The starting design is an antibody Fv that sits against a GrpB family protein. Its light variable domain, VL, rests on a largely nonpolar helical surface, while its heavy variable domain, VH, holds an adjoining loop.

Target sequence: MADQVEIVDYEPAWPAMFTDLGAGLRTALGDVAARIDHIGSTSVPGLAAKPVIDIQISVQSFDPLDAFRMPLEALGFVYRADNPERTKRYFRETPGRRRTHVHVRQLGSFSQQFPLLFRDFLRSHPAAAAEYAAVKRRCAAQFRGDRHGYVEAKDPFVWEIIRRADAWAQHTGWTTGPSDA

Starting design: VH: EVQLQESGPSLVKPSQTLSLTCSVTGDSITSGSWSWIRKFPGNKLEYMGYINRDGVINYHPSLKSRISITRDTSKNQYYLQLNSVTTEDTATYYCARLTYGYWGQGTSVTVSS VL: DIVLTQSPATLSVTPGDSVSLSCRASQSVYAVLHWYQQKSHESPRLLIKYASNLVSGIPSRFSGSGSGTDFTLSINSVETEDFGMYFCQQNERLPLTFGGGTKLEIK

The predicted pose of the binder on its target:
């Protein structure tokens, strides 16, 4: 069961879980964290999701690494130096704790802006969120036990959502709001 | 090199407002979070509050009803106001950038008639 | 508020002795605990951050350990310049809190 992709109904407690995690992160990171944001599907009210709290920490620079690694490790997060995605630094929860994925990204980069635009669009567009939930459930059923296949199968829809979100941003003048934490 | 310097009166009468200024050089006060801490006679340290880069404020709950922290970004200064002081507010007051362990020299304030 | 209790309140030693100072938190602060030194008429000086990380420029005779609720600052072979007050400070949860301090004094 360790690698099963499970999509669950939206849990109303997810925002409170982020709020608690974010308070500890903001206190420990202080000025190093330009932003601390709830991202991913658990950040969209009503959206069925994997039960994972995704947190984005925006920093001015990845260097020195210890500027954010020390406080994150002091809070019990585990650095995943083996993660191949070079546009972020990735941390996971202490084993046995609630699944929490921490993504450290450089402020102002495309990789840092992408999750915020995606989230904000879905928050504003319940029909798109419902569509995305249906795609995720279909992909999870088709790729049960195959996390990589699940991610690849849903990528085209994620890009479709982002193209729609970008058009929406052009219309409304979207910019990021205040930091969540 | 970041430097912090407290300034203000050394003597304040009970029931008055204590007003202190922290002057910052070497960095902009909009670059991070800036705190006020005080040390009582007997060497007890108390965090009072901070103002962050966006102007968002946190106060120690025990002080919330009478404390104000503000800033003037054009002067690169931030301020402490503590209303309705009593002799129990006699302390050395520090401004600090706690993230990096930078502290001002401290200013001694006595509250007495 | 998270209460930090430091012990002993006073520690009298001879230069060259090795000592340990204790800080106990009323609830887990994970490893988000810092140690300060304050000598007479000086501002606090940060020694150790995040329980065990020695700050640049601080002598290697200082070290820190612990996590959760129990923390220790150790000084290997105390020097005359080390006498003064030592405070722990937690940075895990607001309001930030300090320990009551340990006075390290000459025997």
């Amino acid at each position: 069961m360790a690698d099963q992709v499970e999509i669950v109904d939206y849990e109303p407690a997810w925002p409170a879980m982020f709020t608690d995690l974010g308070a500890g992160l903001r206190t420990a990171l202080g000025d190093v964290a330009a932003r601390i944001d709830h991202i991913g599907s658990t950040s969209v009210p009503g959206l069925a999701a994997k039960p994972v709290i995704d947190i984005q920490i925006s920093v001015q620079s990845f260097d020195p690494l210890d500027a954010f690694r020390m406080p994150l490790e002091a809070l019990g997060f585990v650095y995943r130096a083996d993660n191949p995605e070079r546009t972020k630094r990735y941390f996971r929860e202490t084993p046995g704790r609630r699944r929490t994925h921490v993504h450290v990204r450089q402020l102002g980069s495309f990789s840092q802006q992408f999750p915020l635009l995606f989230r904000d669009f879905l928050r504003s567009h319940p029909a798109a969120a419902a569509e995305y939930a249906a795609v995720k459930r279909r992909c999870a059923a088709q790729f049960r036990g195959d996390r990589h296949g699940y991610v690849e199968a849903k990528d085209p829809f994620v890009w479709e959502i982002i193209r729609r979100a970008d058009a929406w941003a052009q219309h409304t003048g979207w910019t990021t709001g205040p930091s969540d934490a | 090199e970041v430097q912090l310097q407290e300034s203000g009166p050394s003597l304040v009468k009970p029931s008055q407002t204590l007003s202190l200024t922290c002057s910052v050089t070497g960095d902009s006060i909009t670059s991070g979070s800036w705190s006020w801490i005080r040390k009582f006679p007997g060497n007890k340290l108390e965090y009072m509050g901070y103002i962050n880069r966006d102007g968002v404020i946190n106060y120690h709950p025990s002080l919330k009803s009478r404390i104000s922290i503000t800033r003037d970004t054009s002067k690169n200064q931030y301020y402490l106001q503590l209303n309705s002081v009593t002799t129990e507010d006699t302390a050395t007051y520090y401004c600090a950038r706690l993230t990096y362990g930078y502290w001002g020299q401290g200013t001694s304030v006595t509250v007495s008639s | 508020d998270i209460v930090l209790t430091q012990s002993p309140a006073t520690l009298s030693v001879t230069p060259g002795d090795s000592v340990s100072l204790s800080c106990r938190a009323s609830q887990s602060v994970y490893a988000v605990l810092h140690w300060y030194q304050q000598k007479s008429h000086e501002s606090p000086r940060l020694l150790i951050k995040y329980a065990s990380n020695l700050v640049s420029g601080i002598p290697s005779r200082f070290s820190g350990s612990g996590s959760g609720t129990d923390f220790t600052l150790s000084i290997n072979s105390v020097e005359t310049e080390d006498f003064g007050m030592y405070f722990c400070q937690q940075n895990e949860r607001l309001p930030l809190t300090f320990g009551g301090g340990t006075k390290l004094e000459i025997k």

All structures and binding changes described here are computed predictions, unconfirmed by measurement. Residues are numbered sequentially along each chain, not by an antibody scheme, and those of the binder carry the prefix VH or VL.

On the loop, target D31 forms a salt bridge with VH R97 and hydrogen bonds with VH S33. On the helices, VL V32 nestles among target A28, A74 and L75, and VL Y50 lies across target M70, P71 and A74 while hydrogen bonding to the backbone of target A28. VL Y30, VL A31, VL N53 and VL N91 complete the footprint. Each candidate is made from the running best, initially this design, and compared with it.

The first candidate combines VH S33→E, VL Y30→L and VL N91→R. This variant shows far better predicted binding. VH E33, in CDR-H1, keeps the backbone hydrogen bond to target D31 and trades the serine's other bond for packing. VL L30, in CDR-L1, stays against target L75, a natural pairing of aliphatic side chains, but gives up the tyrosine's hydrogen bond to target R97. VL R91, in CDR-L3, bonds to the backbone of target T27, as the asparagine does.

Elsewhere, VH Y100 gains a hydrogen bond to target D31 and contact with target V32. A fuller grip on the loop may account for the gain, although this candidate cannot assign it to any one replacement. All three are carried forward in the running best.

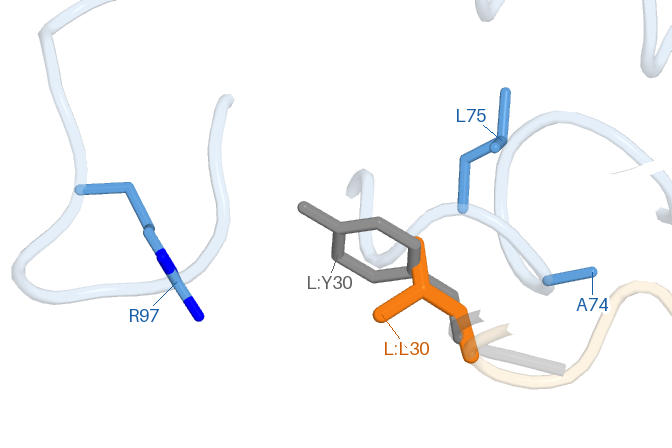
VL Y30→L beside target A74, L75 and R97, with the old side chain in gray, the new one in orange and target residues in blue. These views use one predicted model apiece and draw its polar contacts as dashes; a bond that most other predictions lack is treated as absent in the text.

The next replacement is VL R91→Y. From what the model says, it likely diminishes binding greatly. The arginine hydrogen bonds to the backbone of target T27, whereas the tyrosine variant cannot be placed reliably on the target. A rigid aromatic ring may fit poorly where a flexible chain can adjust, but there are no new contacts against which to check that idea. VL R91 stays.

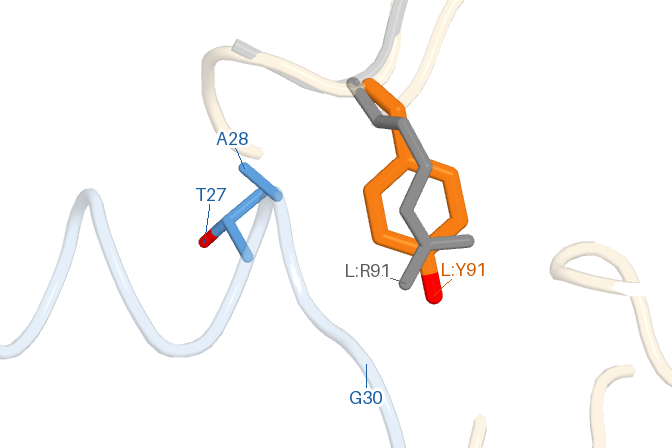
VL R91→Y, overlaid on the earlier design's pose, with target T27, A28 and G30.

Think of VL V32→F, in CDR-L1, as a large downgrade to predicted binding. The phenylalanine keeps the valine's contacts with target A28, A74 and L75 and also reaches target P71. Across the interface, however, VH T99 loses its packing against target D31 and its bond to that residue's backbone, and VH Y100 loses its bond to the same aspartate. The larger ring plausibly shifts the Fv enough to loosen its hold on the loop, so that a local gain costs more elsewhere. The valine is retained.

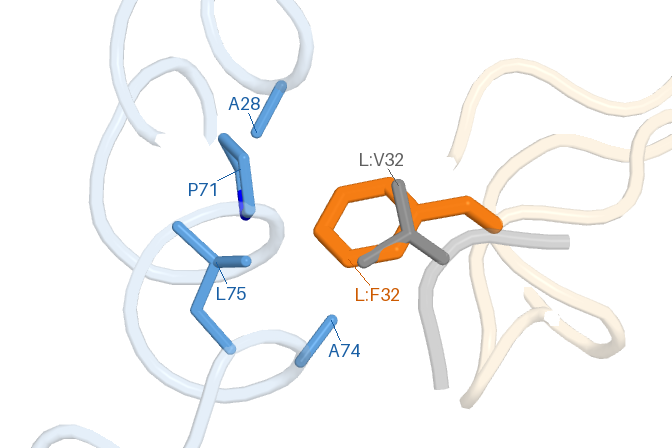
VL V32→F with target A28, P71, A74 and L75.

The VL R91→N variant, which restores the starting residue, shows far poorer predicted binding. In place of the arginine's bond to the target T27 backbone, there is no dependable bound structure to examine. Asparagine makes such a bond in the starting design, so the contacts do not explain the loss. Its suitability appears to depend on the residues at VH 33 and VL 30, and the running best keeps arginine.

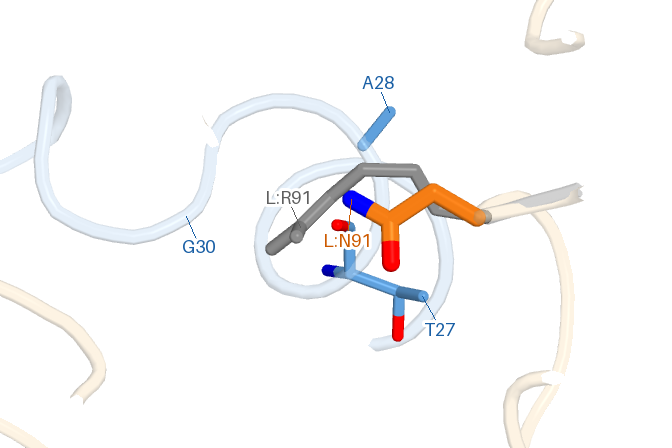
VL R91→N, overlaid on the earlier design's pose, with target T27, A28 and G30.

According to the model, VL R93→K in CDR-L3 likely has no appreciable effect on binding. Both side chains only graze target T27, and both are long and positively charged. A conservative exchange at the rim presumably gives the target little to distinguish. The replacement is not carried forward.

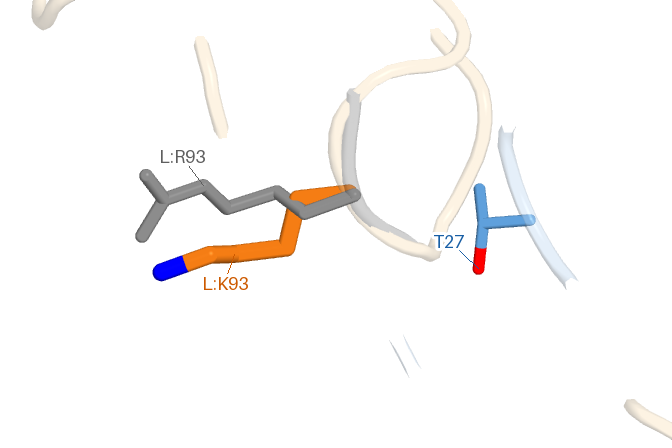
VL R93→K with target T27.

Think of VL Y50→V, in CDR-L2, as a severe downgrade to expected binding. Tyrosine offers a broad ring to target M70, P71 and A74 along with a hydrogen bond to the backbone of target A28. Valine is nonpolar but short and has no hydroxyl, which probably explains why the variant finds no convincing position on the target. VL Y50 remains.

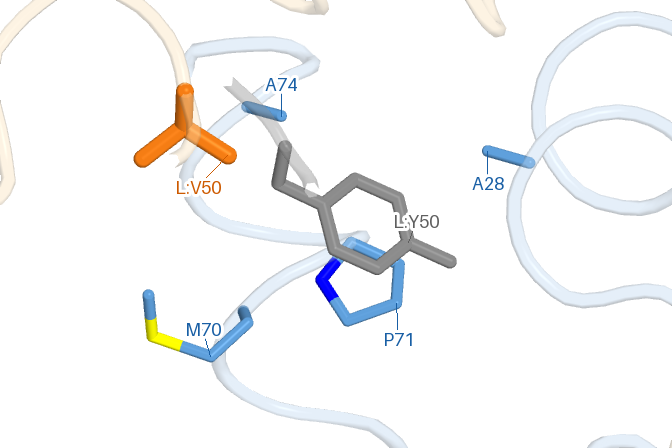
VL Y50→V with target A28, M70, P71 and A74.

In the same CDR, the VL N53→D variant shows much poorer computed binding. The asparagine rests against target M70, while with aspartate the placement of the Fv becomes uncertain. The two side chains are nearly identical in shape, which points to charge as the cause: a carboxylate is costly to withdraw from water, and methionine offers nothing to compensate it. The running best is unchanged.

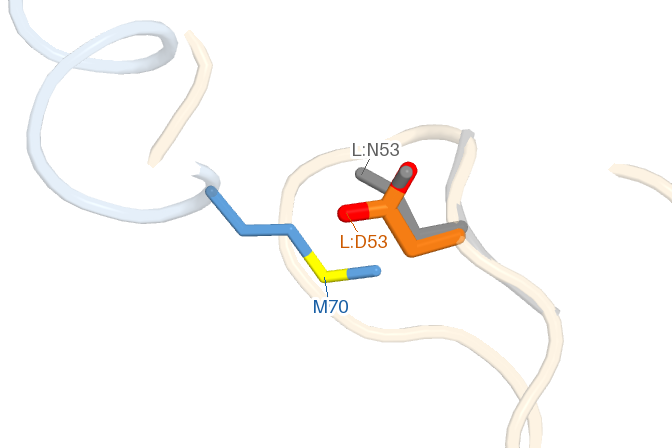
VL N53→D, overlaid on the earlier design's pose, with target M70.

From what the model says, VH N52→R in CDR-H2 likely enhances binding. The asparagine makes no lasting contact, but the longer arginine lies against target R26 and hydrogen bonds to the backbone of target A181, at the end of the chain. This brings like charges close together. Arginines can nevertheless stack their flat guanidinium groups, and here the added packing and hydrogen bond appear to outweigh any repulsion. VH R52 joins the running best.

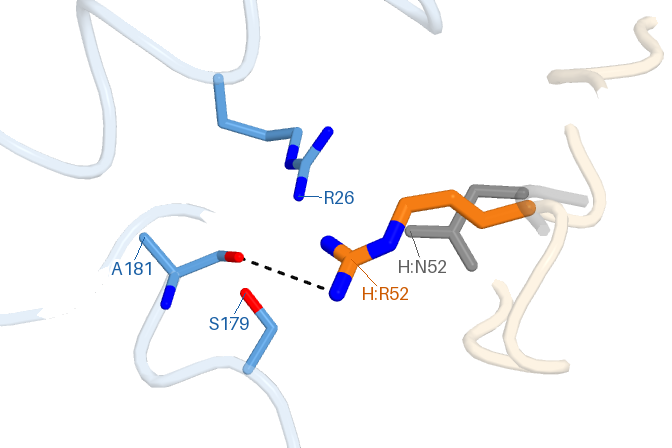
VH N52→R with target R26, S179 and A181.

Think of VH E33→S, VH R52→N and VH N58→H together as a downgrade to predicted binding. VH S33 recovers its original hydrogen bonding to target D31, but VH N52 no longer reaches target R26 or A181. At VH 58, in CDR-H2, neither residue engages the target consistently. VH T99 picks up contact with target G30, while VH Y100 lets go of target D31 and V32. Those VH Y100 contacts arrive with glutamate at VH 33 and leave with it, suggesting an indirect role, although neither candidate isolates that replacement. None of the three is kept.

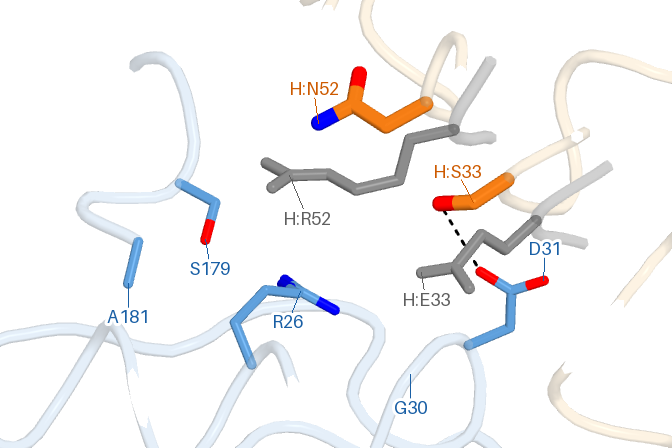
VH E33→S and VH R52→N with target R26, G30, D31, S179 and A181.

The variant combining VH E33→S and VH R52→N with VH T99→D, in CDR-H3, shows far poorer predicted binding. The threonine lies against target D31 and bonds to its backbone, but the new candidate yields no trustworthy complex. The same two reversions do less harm in the preceding candidate, so suspicion falls on the aspartate, which would put a negative charge beside that of target D31. The running best stands.

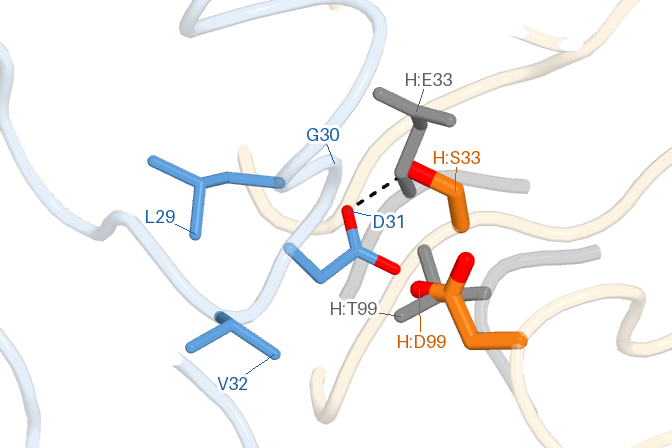
VH T99→D and VH E33→S with target L29, G30, D31 and V32.

Another candidate brings together VH D54→E, VL V32→R and VL Y50→S. By the model's account, these likely diminish binding sharply. VH D54, in CDR-H2, only brushes target S179, whereas the two VL residues cover the nonpolar helical patch. The variant has no well-defined binding mode. Forcing a charge among target A28, A74 and L75 and removing the neighboring ring could each be damaging, but their effects cannot be separated here. The candidate is set aside.

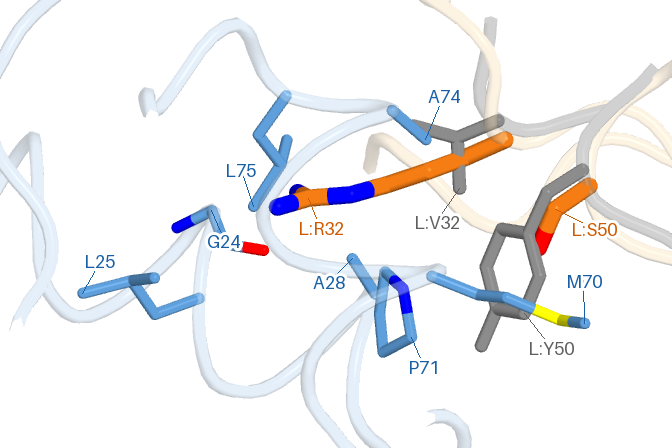
VL V32→R and VL Y50→S, overlaid on the earlier design's pose, with target G24, L25, A28, M70, P71, A74 and L75.

Think of the combination VH E33→K, VH Y50→W and VH D54→S as a large downgrade to modelled binding. In the running best, VH E33 sits against target D31, while VH Y50 and VH D54 of CDR-H2 skim target R26 and S179, respectively. Lysine might seem a good partner for the target's aspartate, yet the model cannot dock this variant with any assurance. The charge reversal or the bulkier tryptophan may disturb the surrounding loops, but the cause is unresolved. No replacement is adopted.

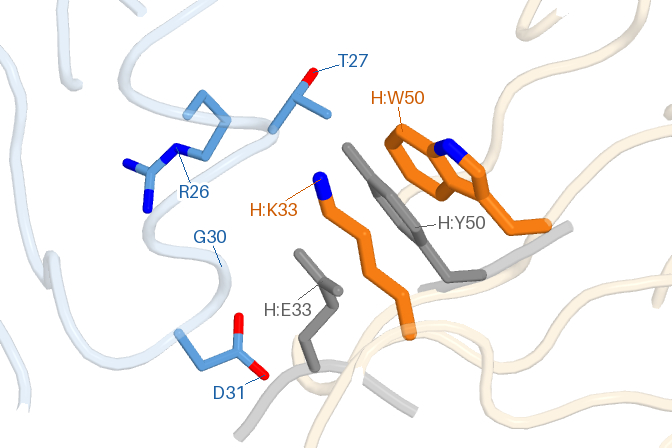
VH E33→K and VH Y50→W with target R26, T27, G30 and D31.

The variant with VH R52→T, VH D54→N and VL Y50→F shows poorer predicted binding. VL F50 still covers target M70, P71 and A74 but, lacking the hydroxyl, makes no bond to the target A28 backbone. VH T52 gives up target R26 and A181, and VH Y100 loses its bond to target D31. VH N54 lightly touches target A34 and S179, and VL R91 gains packing against target T27, apparently without making up the difference. The decline is milder than with valine at VL 50, which suggests that the ring itself is useful, though the hydroxyl's share is not isolated. The running best is retained.

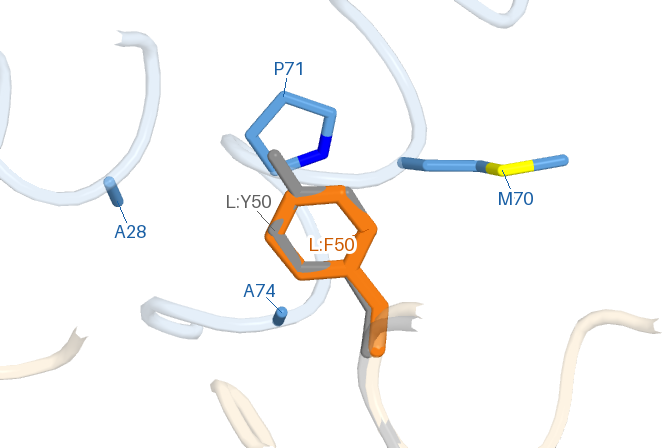
VL Y50→F with target A28, M70, P71 and A74.

From what the model says, VL R91→A likely leaves binding about the same. The arginine's bond to target T27 gives way to a bond between the backbones of VL A91 and target A28. VH E33 gains contact with target G30, and VH Y100 loses contact with target V32. Neither length nor positive charge therefore seems essential at VL 91. Alanine may allow a close backbone approach that substitutes for arginine's reach, although why asparagine fares so poorly remains unclear. Arginine stays in the running best.

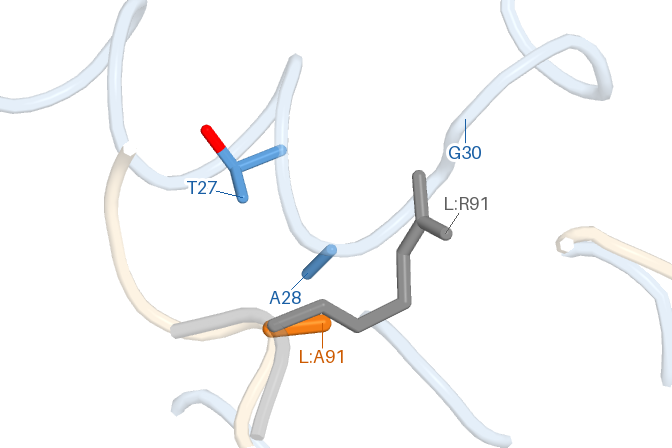
VL R91→A with target T27, A28 and G30.

Think of VH R97→T, VL V32→I and VL Y50→D as a steep downgrade to expected binding. No reliable arrangement of the complex emerges. Threonine cannot reproduce the salt bridge to target D31, isoleucine adds bulk beside target A28, A74 and L75, and aspartate puts a charge where the tyrosine ring meets a nonpolar surface. Any of these could contribute, and none is carried forward.

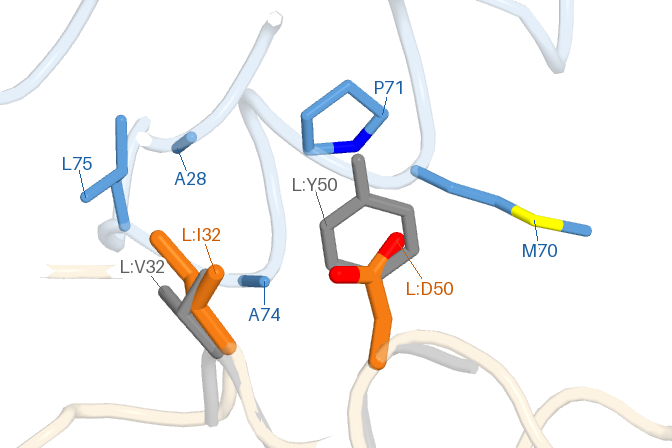
VL Y50→D and VL V32→I, overlaid on the earlier design's pose, with target A28, M70, P71, A74 and L75.

The VH R97→L variant, altered only in CDR-H3, shows far poorer predicted binding. The salt bridge to target D31 is reduced to a glancing contact. VH T99 and VH Y100 also lose their hydrogen bonds to that residue, and VH R53 comes away from target A34. The arginine thus seems both to balance the aspartate's charge and to hold the loop where other residues can reach it. VH R97 is kept.

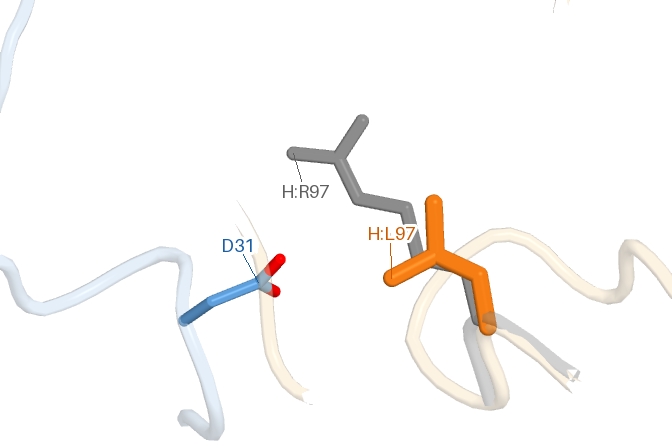
VH R97→L with target D31.

The best design overall carries VH S33→E, VH N52→R, VL Y30→L and VL N91→R. It is predicted to bind far better than the starting design, and its interface is modelled with confidence.

Final design: VH: EVQLQESGPSLVKPSQTLSLTCSVTGDSITSGEWSWIRKFPGNKLEYMGYIRRDGVINYHPSLKSRISITRDTSKNQYYLQLNSVTTEDTATYYCARLTYGYWGQGTSVTVSS VL: DIVLTQSPATLSVTPGDSVSLSCRASQSVLAVLHWYQQKSHESPRLLIKYASNLVSGIPSRFSGSGSGTDFTLSINSVETEDFGMYFCQQRERLPLTFGGGTKLEIK

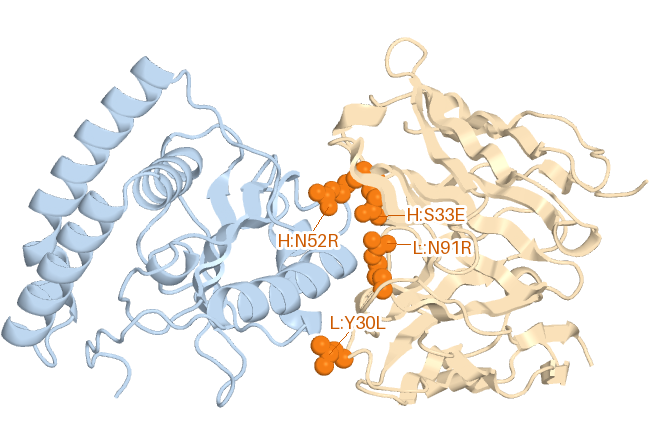
The whole final complex, with the target in pale blue, the binder in pale orange and the side chains that differ from the start as orange spheres.

Against this target, the predictions favor a polar grip on the loop and closely fitted packing on the helices. Target D31 is best served by arginine at VH 97, supported by the hydrogen bonding of VH T99 and VH Y100. Glutamate at VH 33 belongs to the favored combination, though its own contribution is unknown, and arginine at VH 52 extends the interface to target R26 and A181. On the helices, the preferred residues are a compact valine at VL 32, a tyrosine at VL 50 and an uncharged asparagine at VL 53, with VL L30 and VL A31 covering target L75 and A74. VL 91 meets the target's backbone about equally well with arginine or alanine, and the peripheral VL 93 accepts arginine or lysine.

The predictions argue against removing the salt bridge at VH 97, placing a bulky ring at VL 32, taking the ring from VL 50, introducing a negative charge at VL 53, or using tyrosine or asparagine at VL 91 in this background. Less directly, from combined replacements, they also discourage an acidic residue at VH 99 and charged side chains facing the nonpolar helical patch.